The target was a discoidin domain-containing protein from the Bacillus cereus group.

Target sequence: MKVSTNSEESSQVEDLASHAIDGNPDTLWHSKWSEQNQYPYSLTLEMDEMQTITQVAYLPRQDSEENGRILQYNIYTSVDGLTFEKVSSGTWENNSDKKTATFAPVSAKYVKLAVLNGVNGFASAAEVDILGY

Starting antibody Fv, with each chain numbered sequentially: VH: DVQLQESGPSLVKPSQTLSLTCSVTGDSISKRFWSWIRKFPGNRLEYMGFVSYRGIGVYNPSLKSRISITRDTSKNQYYLDLNSVTTEDTATYYCANLNLPYWGQGTLVTVSA VL: DIVLTQSPATLSVTPGNSVSLSCRASQSIGTSLHWYQQKSHESPRLLIKYASTLESGIPSRFSGSGSGTDFTLSINSVETEDFGMYFCQQSIQQPFTFGGGTKLEIK

Co-folded model of the target and the binder:
Amino acid sequence: MKVSTNSEESSQVEDLASHAIDGNPDTLWHSKWSEQNQYPYSLTLEMDEMQTITQVAYLPRQDSEENGRILQYNIYTSVDGLTFEKVSSGTWENNSDKKTATFAPVSAKYVKLAVLNGVNGFASAAEVDILGY
Amino acid sequence: DVQLQESGPSLVKPSQTLSLTCSVTGDSISKRFWSWIRKFPGNRLEYMGFVSYRGIGVYNPSLKSRISITRDTSKNQYYLDLNSVTTEDTATYYCANLNLPYWGQGTLVTVSA
Amino acid sequence: DIVLTQSPATLSVTPGNSVSLSCRASQSIGTSLHWYQQKSHESPRLLIKYASTLESGIPSRFSGSGSGTDFTLSINSVETEDFGMYFCQQSIQQPFTFGGGTKLEIK
């Protein structure tokens, strides 16, 4: 699985988008904080092959900090990486508990988690997982 | 409990640099974002900027050429430097952590000849 | 910059009555709106975070509502300790900005 983003803090290599898919809850993606930025931010995950998916799971940062906890989101899917369809939208509580977005089954190769609002104008993630059959 | 305390001069002459210190107790400054905010006469609040947990300052564009926010993790302190002050910089200056709702007591700085 | 407009500028109230304070944003800020109280010679005190979440230790007579551009702070049965300045602040984008404040005073 590959990941890309439109915003990440890379000045110290600790906050890269790849940390959201590395399976380590002690590493994180963080949107760029060294410059002024504005929503939306996104992570786009490319699966190795087309899959039928039903859920995106989001694990917030697990350190003592709350910056960038995702509060409002959209989930998009794509088969070609060019045309994206929204399959879910919602809000998540401001805490460190694992969150989910569940939607009707869809065939996709790409999943985009779009962040419309987060703590203090940022976005962050310890892990983002795609679930389905 | 986290406590913040501002210190520095109460009077600065025009064209000089205003320099303030925020001393933090009860938490490590290396773990959080730390801000400076000022309140002008007439109750207008202005968010000046912050220093990140990586030691990088990010500033309100209205101040960007005049402001520096830095830290010293060994002293658990962070600092405000505001260059080339005028009487319009007279305000009460607060250090704050907006992620944890802690503010210092504030310090009045008057810019006057 | 996102402009926050608070109204009214001054609100006179007899203790025991209820009041509402308004904050309007120049563009949608979702629920990223916070309310502070500041009494004379004190630092700002956080009351409500994210439009409606009461900060720990704040009396339940305070409540907040709204989303998008229009937000309200409500105080049920105002007490004498509630008089002072009230500010809203947005955190959806930098630079963070504050409203001009509402002064709550005894009638």
């Amino acid at each position: 699985m590959k990941v890309s983003t439109n915003s990440e803090e890379s000045s110290q290599v600790e906050d890269l988008a790849s940390h959201a898919i590395d399976g380590n809850p002690d590493t994180l993606w963080h949107s760029k904080w060294s410059e002024q930025n504005q929503y939306p931010y996104s992570l786009t995950l490319e699966m190795d092959e087309m899959q039928t998916i039903t859920q995106v799971a989001y694990l917030p940062r697990q350190d003592s900090e709350e910056n960038g906890r995702i509060l409002q989101y959209n989930i998009y899917t794509s088969v070609d990486g060019l045309t994206f369809e929204k399959v879910s939208s919602g809000t998540w509580e401001n805490n460190s508990d694992k969150k989910t977005a569940t939607f009707a089954p869809v065939s996709a190769k790409y999943v985009k988690l779009a962040v419309l609002n987060g703590v203090n104008g940022f976005a962050s993630a310890a892990e983002v997982d795609i679930l389905g059959y | 409990d986290v406590q913040l305390q501002e210190s520095g001069p109460s009077l600065v002459k025009p064209s000089q640099t205003l320099s303030l210190t925020c001393s933090v107790t009860g938490d490590s400054i290396s773990k959080r974002f730390w801000s400076w905010i000022r309140k002008f006469p007439g109750n207008r609040l202005e968010y000046m900027g912050f220093v990140s947990y990586r030691g990088i300052g990010v500033y309100n564009p209205s101040l960007k050429s005049r402001i520096s926010i830095t830290r010293d993790t060994s002293k658990n302190q962070y600092y405000l430097d505001l260059n080339s002050v005028t009487t319009e910089d007279t305000a009460t200056y607060y250090c704050a952590n907006l992620n944890l709702p802690y503010w210092g007591q504030g310090t009045l700085v008057t810019v006057s000849a | 910059d996102i402009v926050l407009t608070q109204s009214p500028a001054t609100l006179s109230v007899t203790p025991g009555n209820s009041v509402s304070l308004s904050c309007r944003a120049s563009q949608s800020i979702g629920t990223s709106l916070h309310w502070y109280q500041q009494k004379s010679h004190e630092s700002p005190r956080l009351l409500i975070k994210y439009a409606s979440t009461l900060e720990s230790g704040i009396p339940s007579r305070f409540s907040g509502s709204g989303s998008g551009t229009d937000f309200t702070l409500s105080i049920n049965s105002v007490e004498t300790e509630d008089f002072g300045m009230y500010f809203c602040q947005q955190s959806i984008q930098q630079p963070f900005t504050f409203g001009g404040g509402t002064k709550l005073e005894i009638k």

All structures and binding effects here came from computation, and none was measured.

The first design carried L:I92Y in CDR-L3 (H: and L: mark the antibody's heavy and light chains, and unprefixed residues are the target's). Following this edit, the Fv was predicted to bind much more strongly. L:Ile92 had packed against Tyr39, whereas the tyrosine reached Asn117 as well, probably because a flat ring covered more of this surface. Elsewhere, H:Tyr53 traded its hydrogen bond to Asp15 for one to Arg61 and settled against Trp33. This design became the incumbent.

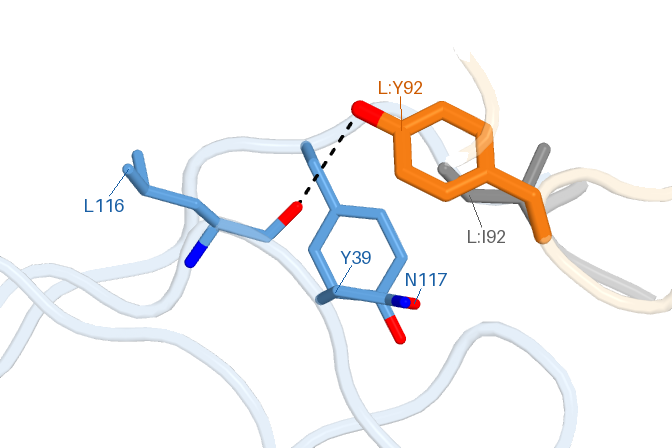
L:I92Y near Tyr39, Leu116 and Asn117, with the old side chain in gray, the new one in orange and target residues in blue. In every panel, a dashed line is a polar contact in that particular model; a bond that most other predictions lack is treated as absent in the text.

With H:R54Y, in CDR-H2, computed binding went up. The arginine had lain against Gln12 and Glu14 and formed salt bridges with Glu14 and Asp15. Tyrosine gave up the charge but kept the packing, added Trp33 and hydrogen-bonded to Asp15. Aromatic contact plus a neutral hydrogen bond apparently outweighed the ion pairs, even beside acidic residues. Among other shifts, H:Leu98 met Asn120 and L:Gln93 bonded to Gln38, while H:Tyr53 left Trp33. The edit was carried forward alongside L:I92Y.

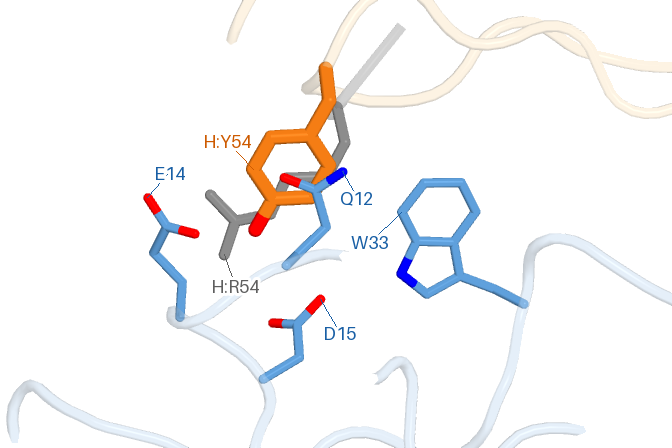
H:R54Y with Gln12, Glu14, Asp15 and Trp33.

The H:Y54H variant looked like a worse binder than the incumbent in the model. Histidine still touched Gln12 and Trp33 and made hydrogen bonds to Gln12 and Glu14, but it lost the bond to Asp15 and the packing on Glu14. The shorter ring may have been unable to span the patch as tyrosine did, so H:Tyr54 stayed.

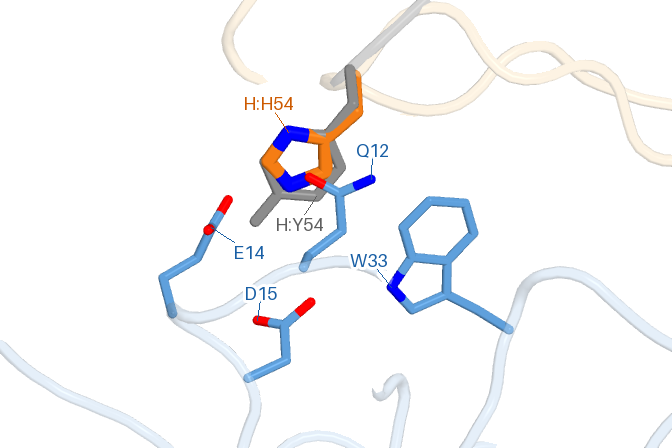
H:Y54H with Gln12, Glu14, Asp15 and Trp33.

The calculations indicated that L:Y92D strongly disfavored complex formation. The tyrosine had rested on Tyr39 and Asn117, but with aspartate the Fv could not be placed reliably, so its new contacts were unknown. Losing the ring and bringing a negative charge against neutral residues could both have hurt. The edit was dropped.

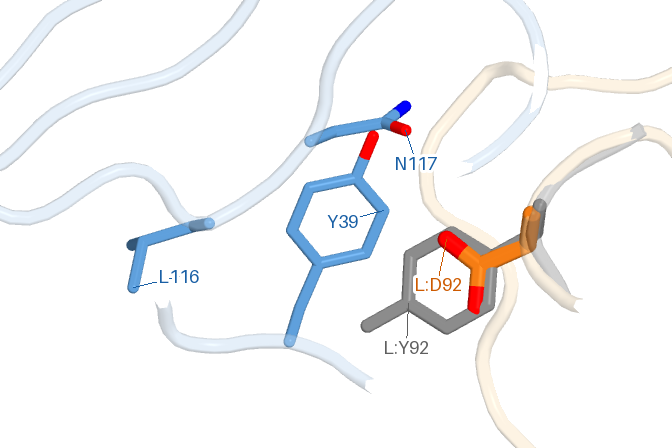
L:Y92D laid onto the earlier design's pose, with Tyr39, Leu116 and Asn117.

In the design combining H:Y53M in CDR-H2 with L:S32F in CDR-L1, predicted recognition of the target was far poorer than in the incumbent. H:Tyr53 had hydrogen-bonded to Arg61 and Asn67 and packed on Glu65, and L:Ser32 had bonded to Asn117. Both edits removed a hydroxyl, and the phenylalanine also added bulk. No dependable binding geometry emerged, and the loss could not be assigned to either edit. Neither was kept.

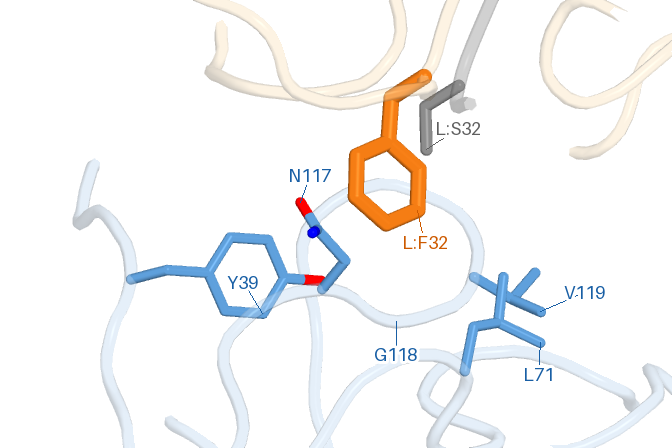
L:S32F with Tyr39, Leu71, Asn117, Gly118 and Val119.

Following L:Y92H, the Fv was expected to bind about as strongly as before. Histidine preserved the packing on Tyr39 and Asn117 and added a hydrogen bond to Asn117, while neighboring L:Gln93 and L:Gln94 lost their bonds to Gln38 and Gln36. Taken with the isoleucine and aspartate results, this suggested that the position favored a ring that reached both target residues. The incumbent kept its tyrosine.

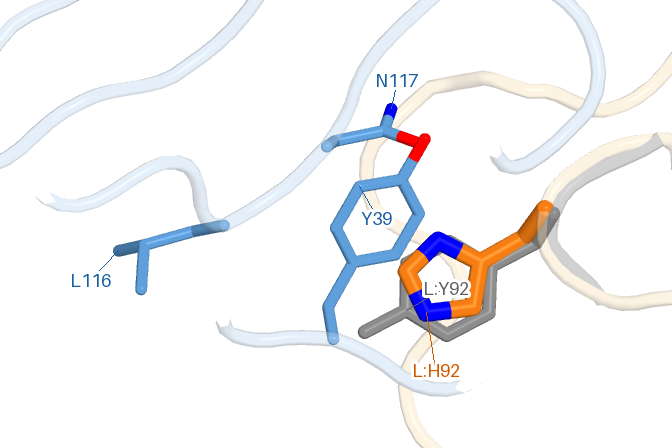
L:Y92H with Tyr39, Leu116 and Asn117.

With H:Y53L, modelled binding went down. Leucine could not reproduce the tyrosine's bonds to Arg61 and Asn67, and it found no lasting contact of its own, which was plausible for a shorter, nonpolar side chain in such polar surroundings. Small packing gains appeared elsewhere, but H:Tyr54 lost its bond to Asp15 and H:Phe33 came away from Phe122. The edit was discarded.

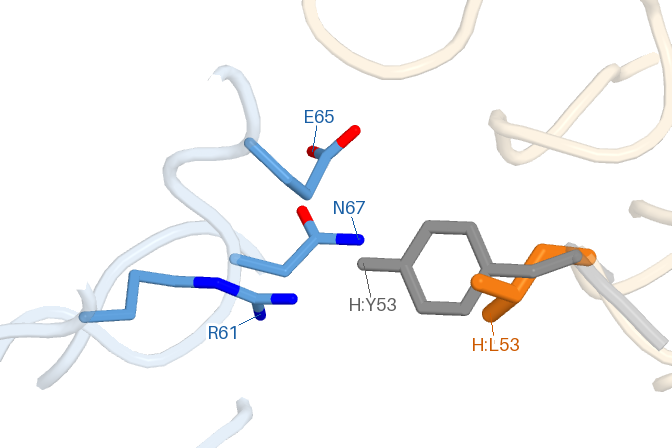
H:Y53L with Arg61, Glu65 and Asn67.

The H:F33Y variant, in CDR-H1, was predicted to be a weaker binder than the incumbent. H:Phe33 had packed against the target's Trp33 and Phe122, whereas tyrosine touched only Asn67. The added hydroxyl may have pulled the ring toward a polar neighbor and away from its aromatic partners. Phenylalanine was retained.

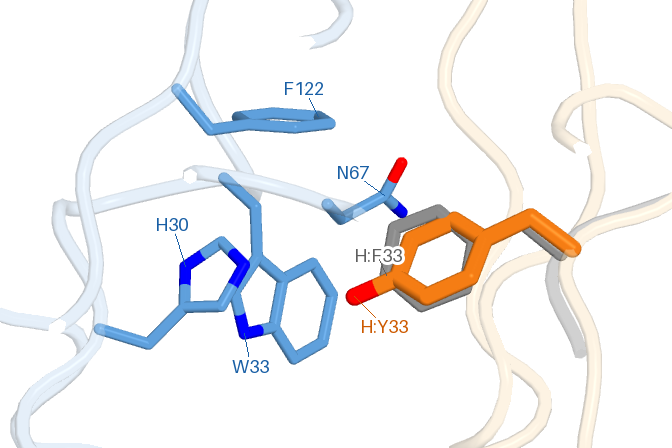
H:F33Y with the target's His30, Trp33, Asn67 and Phe122.

According to the calculations, L:S91T in CDR-L3 was roughly neutral toward complex formation. Serine and threonine made the same backbone-to-backbone hydrogen bond with Gly121. That bond did not involve the side chain, which probably explained why an extra methyl group mattered so little. The incumbent was unchanged.

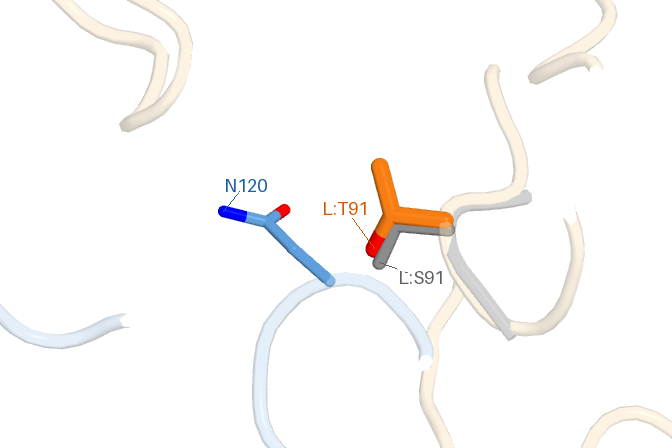
L:S91T beside Asn120.

In the H:Y53F variant, computed recognition was poorer than in the incumbent. Phenylalanine lacked only the hydroxyl, yet the bonds to Arg61 and Asn67 and the packing on Glu65 all disappeared, with nothing stable replacing them. Together with the leucine result, this pointed to the hydroxyl as the anchor that held the ring in place. H:Tyr53 stayed.

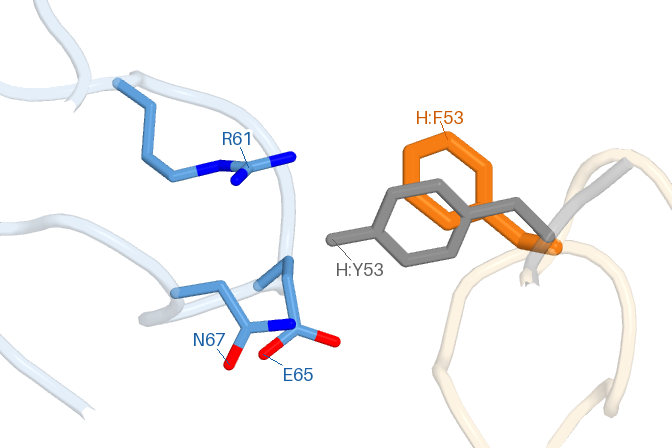
H:Y53F with Arg61, Glu65 and Asn67.

Following the paired edits H:F33V and L:Q94K, the Fv was predicted to bind more weakly. Valine kept contact with the target's Trp33 but not with Phe122. In CDR-L3, the backbone bond from position 94 moved from Gln36 to Asn37, and the lysine packed on Asn37 and Phe122. H:Phe50 and H:Tyr53 gained aromatic contacts, while H:Tyr54 slipped off Gln12 and Trp33. This design alone could not separate the two edits, and it was set aside.

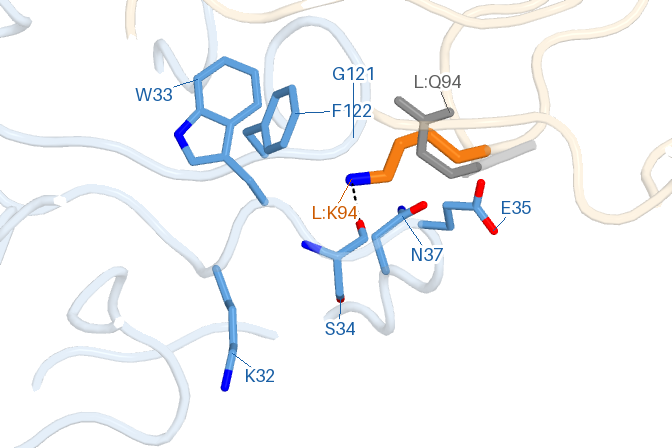
L:Q94K with nearby target residues, including Trp33, Asn37 and Phe122.

With H:F33V alone, computed binding also went down. The valine only grazed Asn67 and reached neither of phenylalanine's aromatic partners, presumably because it was too short. L:Gln94 took up contacts with Asn37 and Phe122, so those did not require lysine. The valine could therefore account for the paired design's decline, leaving the effect of L:Q94K uncertain. It was not kept.

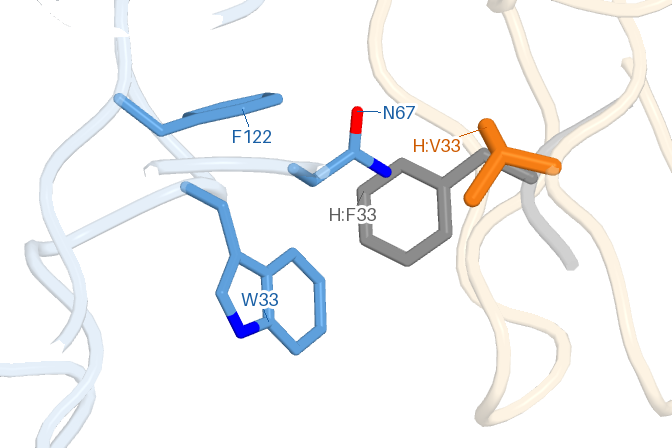
H:F33V with the target's Trp33, Asn67 and Phe122.

In the model, the H:F33L variant looked like a worse binder than the incumbent. Leucine held on to Phe122 but lost the target's Trp33, and H:Asn99 in CDR-H3 exchanged its bond to Asn120 for one to Asn67. Hydrophobic character alone seemed insufficient, since neither leucine nor valine had bridged both target rings. H:Phe33 remained.

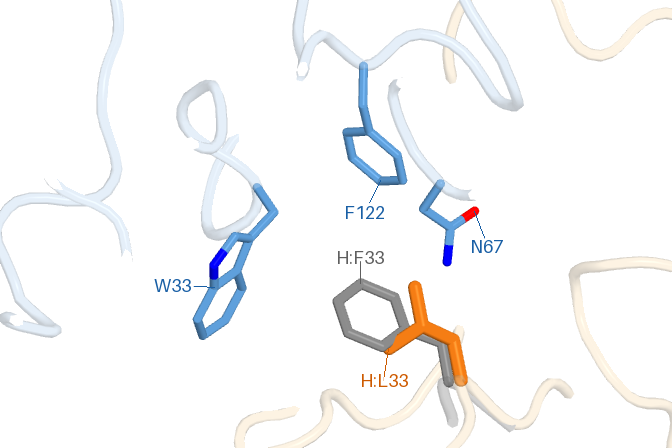
H:F33L with the target's Trp33, Asn67 and Phe122.

The calculations showed H:Y54S heavily disfavoring the complex. Serine touched only Gln12, giving up the packing on Glu14 and Trp33 and the bond to Asp15. H:Tyr53 shifted toward Asp15 and Trp33, but at the expense of its bond to Arg61. A hydroxyl without the ring's reach and surface was apparently a poor substitute, and the edit was dropped.

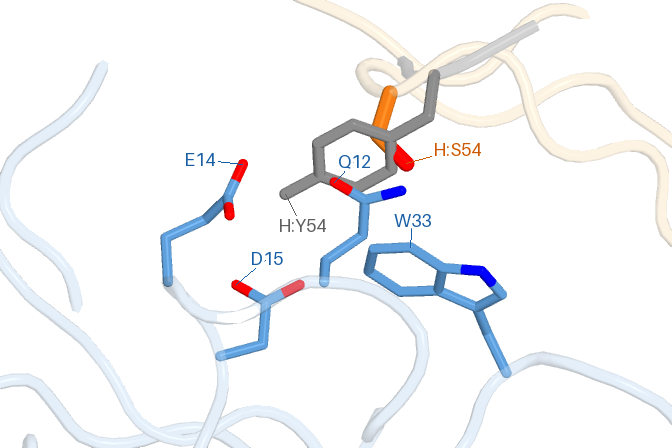
H:Y54S with Gln12, Glu14, Asp15 and Trp33.

In the L:Q93E variant, in CDR-L3, predicted recognition was much poorer than in the incumbent. Glutamine had hydrogen-bonded to Gln38, and with glutamate the model found no trustworthy arrangement of the complex. Losing that bond hardly explained the size of the drop, as L:Y92H had lost it too with little effect. The negative charge, brought near an acidic target, was a likelier cause. Glutamine stayed.

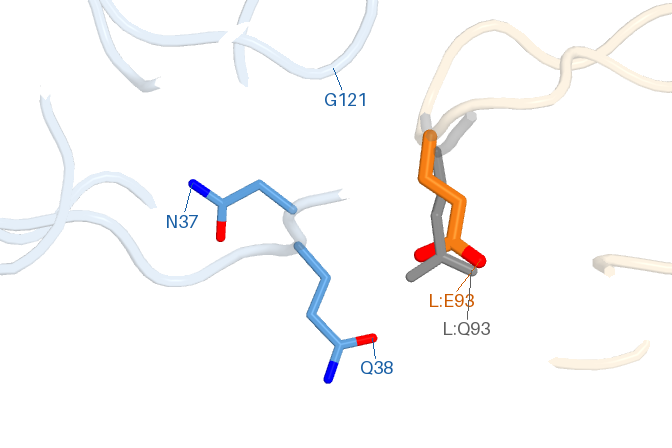
L:Q93E laid onto the earlier design's pose, with Asn37, Gln38 and Gly121.

Following H:F33W together with L:G30Y in CDR-L1, the Fv was predicted to bind more strongly. The tryptophan kept both of phenylalanine's partners, the target's Trp33 and Phe122, and extended to Glu65. L:Gly30 had only brushed Asn117, whereas tyrosine packed on Gln72, Leu116 and Asn117. Both edits enlarged the contact surface, but neither was tested alone, so the gain could be credited only to the pair. Both were kept.

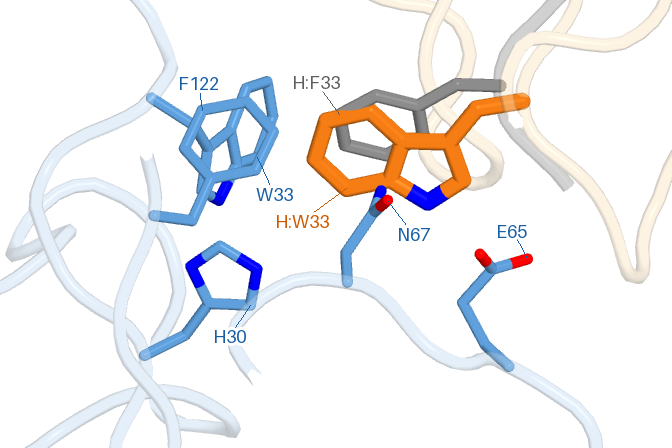
H:F33W with the target's His30, Trp33, Glu65, Asn67 and Phe122.

That made the best design overall the one carrying H:F33W, H:R54Y, L:G30Y and L:I92Y. Its interface was modelled with confidence, and its predicted binding was far better than that of the starting Fv.

Final sequence: VH: DVQLQESGPSLVKPSQTLSLTCSVTGDSISKRWWSWIRKFPGNRLEYMGFVSYYGIGVYNPSLKSRISITRDTSKNQYYLDLNSVTTEDTATYYCANLNLPYWGQGTLVTVSA VL: DIVLTQSPATLSVTPGNSVSLSCRASQSIYTSLHWYQQKSHESPRLLIKYASTLESGIPSRFSGSGSGTDFTLSINSVETEDFGMYFCQQSYQQPFTFGGGTKLEIK

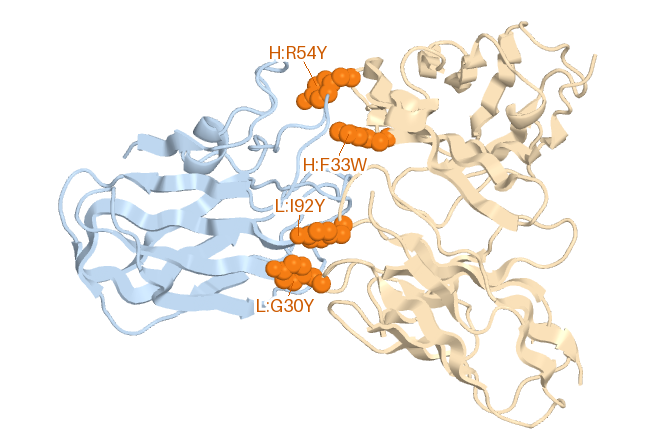
The whole final complex, with the target in pale blue, the Fv in pale orange and side chains that differ from the start as orange spheres.

For this target, the predictions favored aromatic side chains spanning several target residues. On the heavy chain, that meant phenylalanine at position 33, or tryptophan when paired with L:Tyr30, bridging the target's Trp33 and Phe122. It also meant H:Tyr53, with its hydroxyl toward Arg61, and H:Tyr54, lying across Gln12, Glu14 and Trp33 while bonding to Asp15. On the light chain, they favored tyrosine or histidine at position 92 against Tyr39 and Asn117, and neutral glutamine at 93. Serine and threonine served about equally at 91. Polar contacts from H:Arg32, H:Asn99 and L:Ser32 were present in both the starting and final designs, but were never tested individually.

The predictions argued against aliphatic residues or tyrosine at heavy position 33, removing the hydroxyl of H:Tyr53, shrinking H:Tyr54, and placing acidic residues at light positions 92 or 93.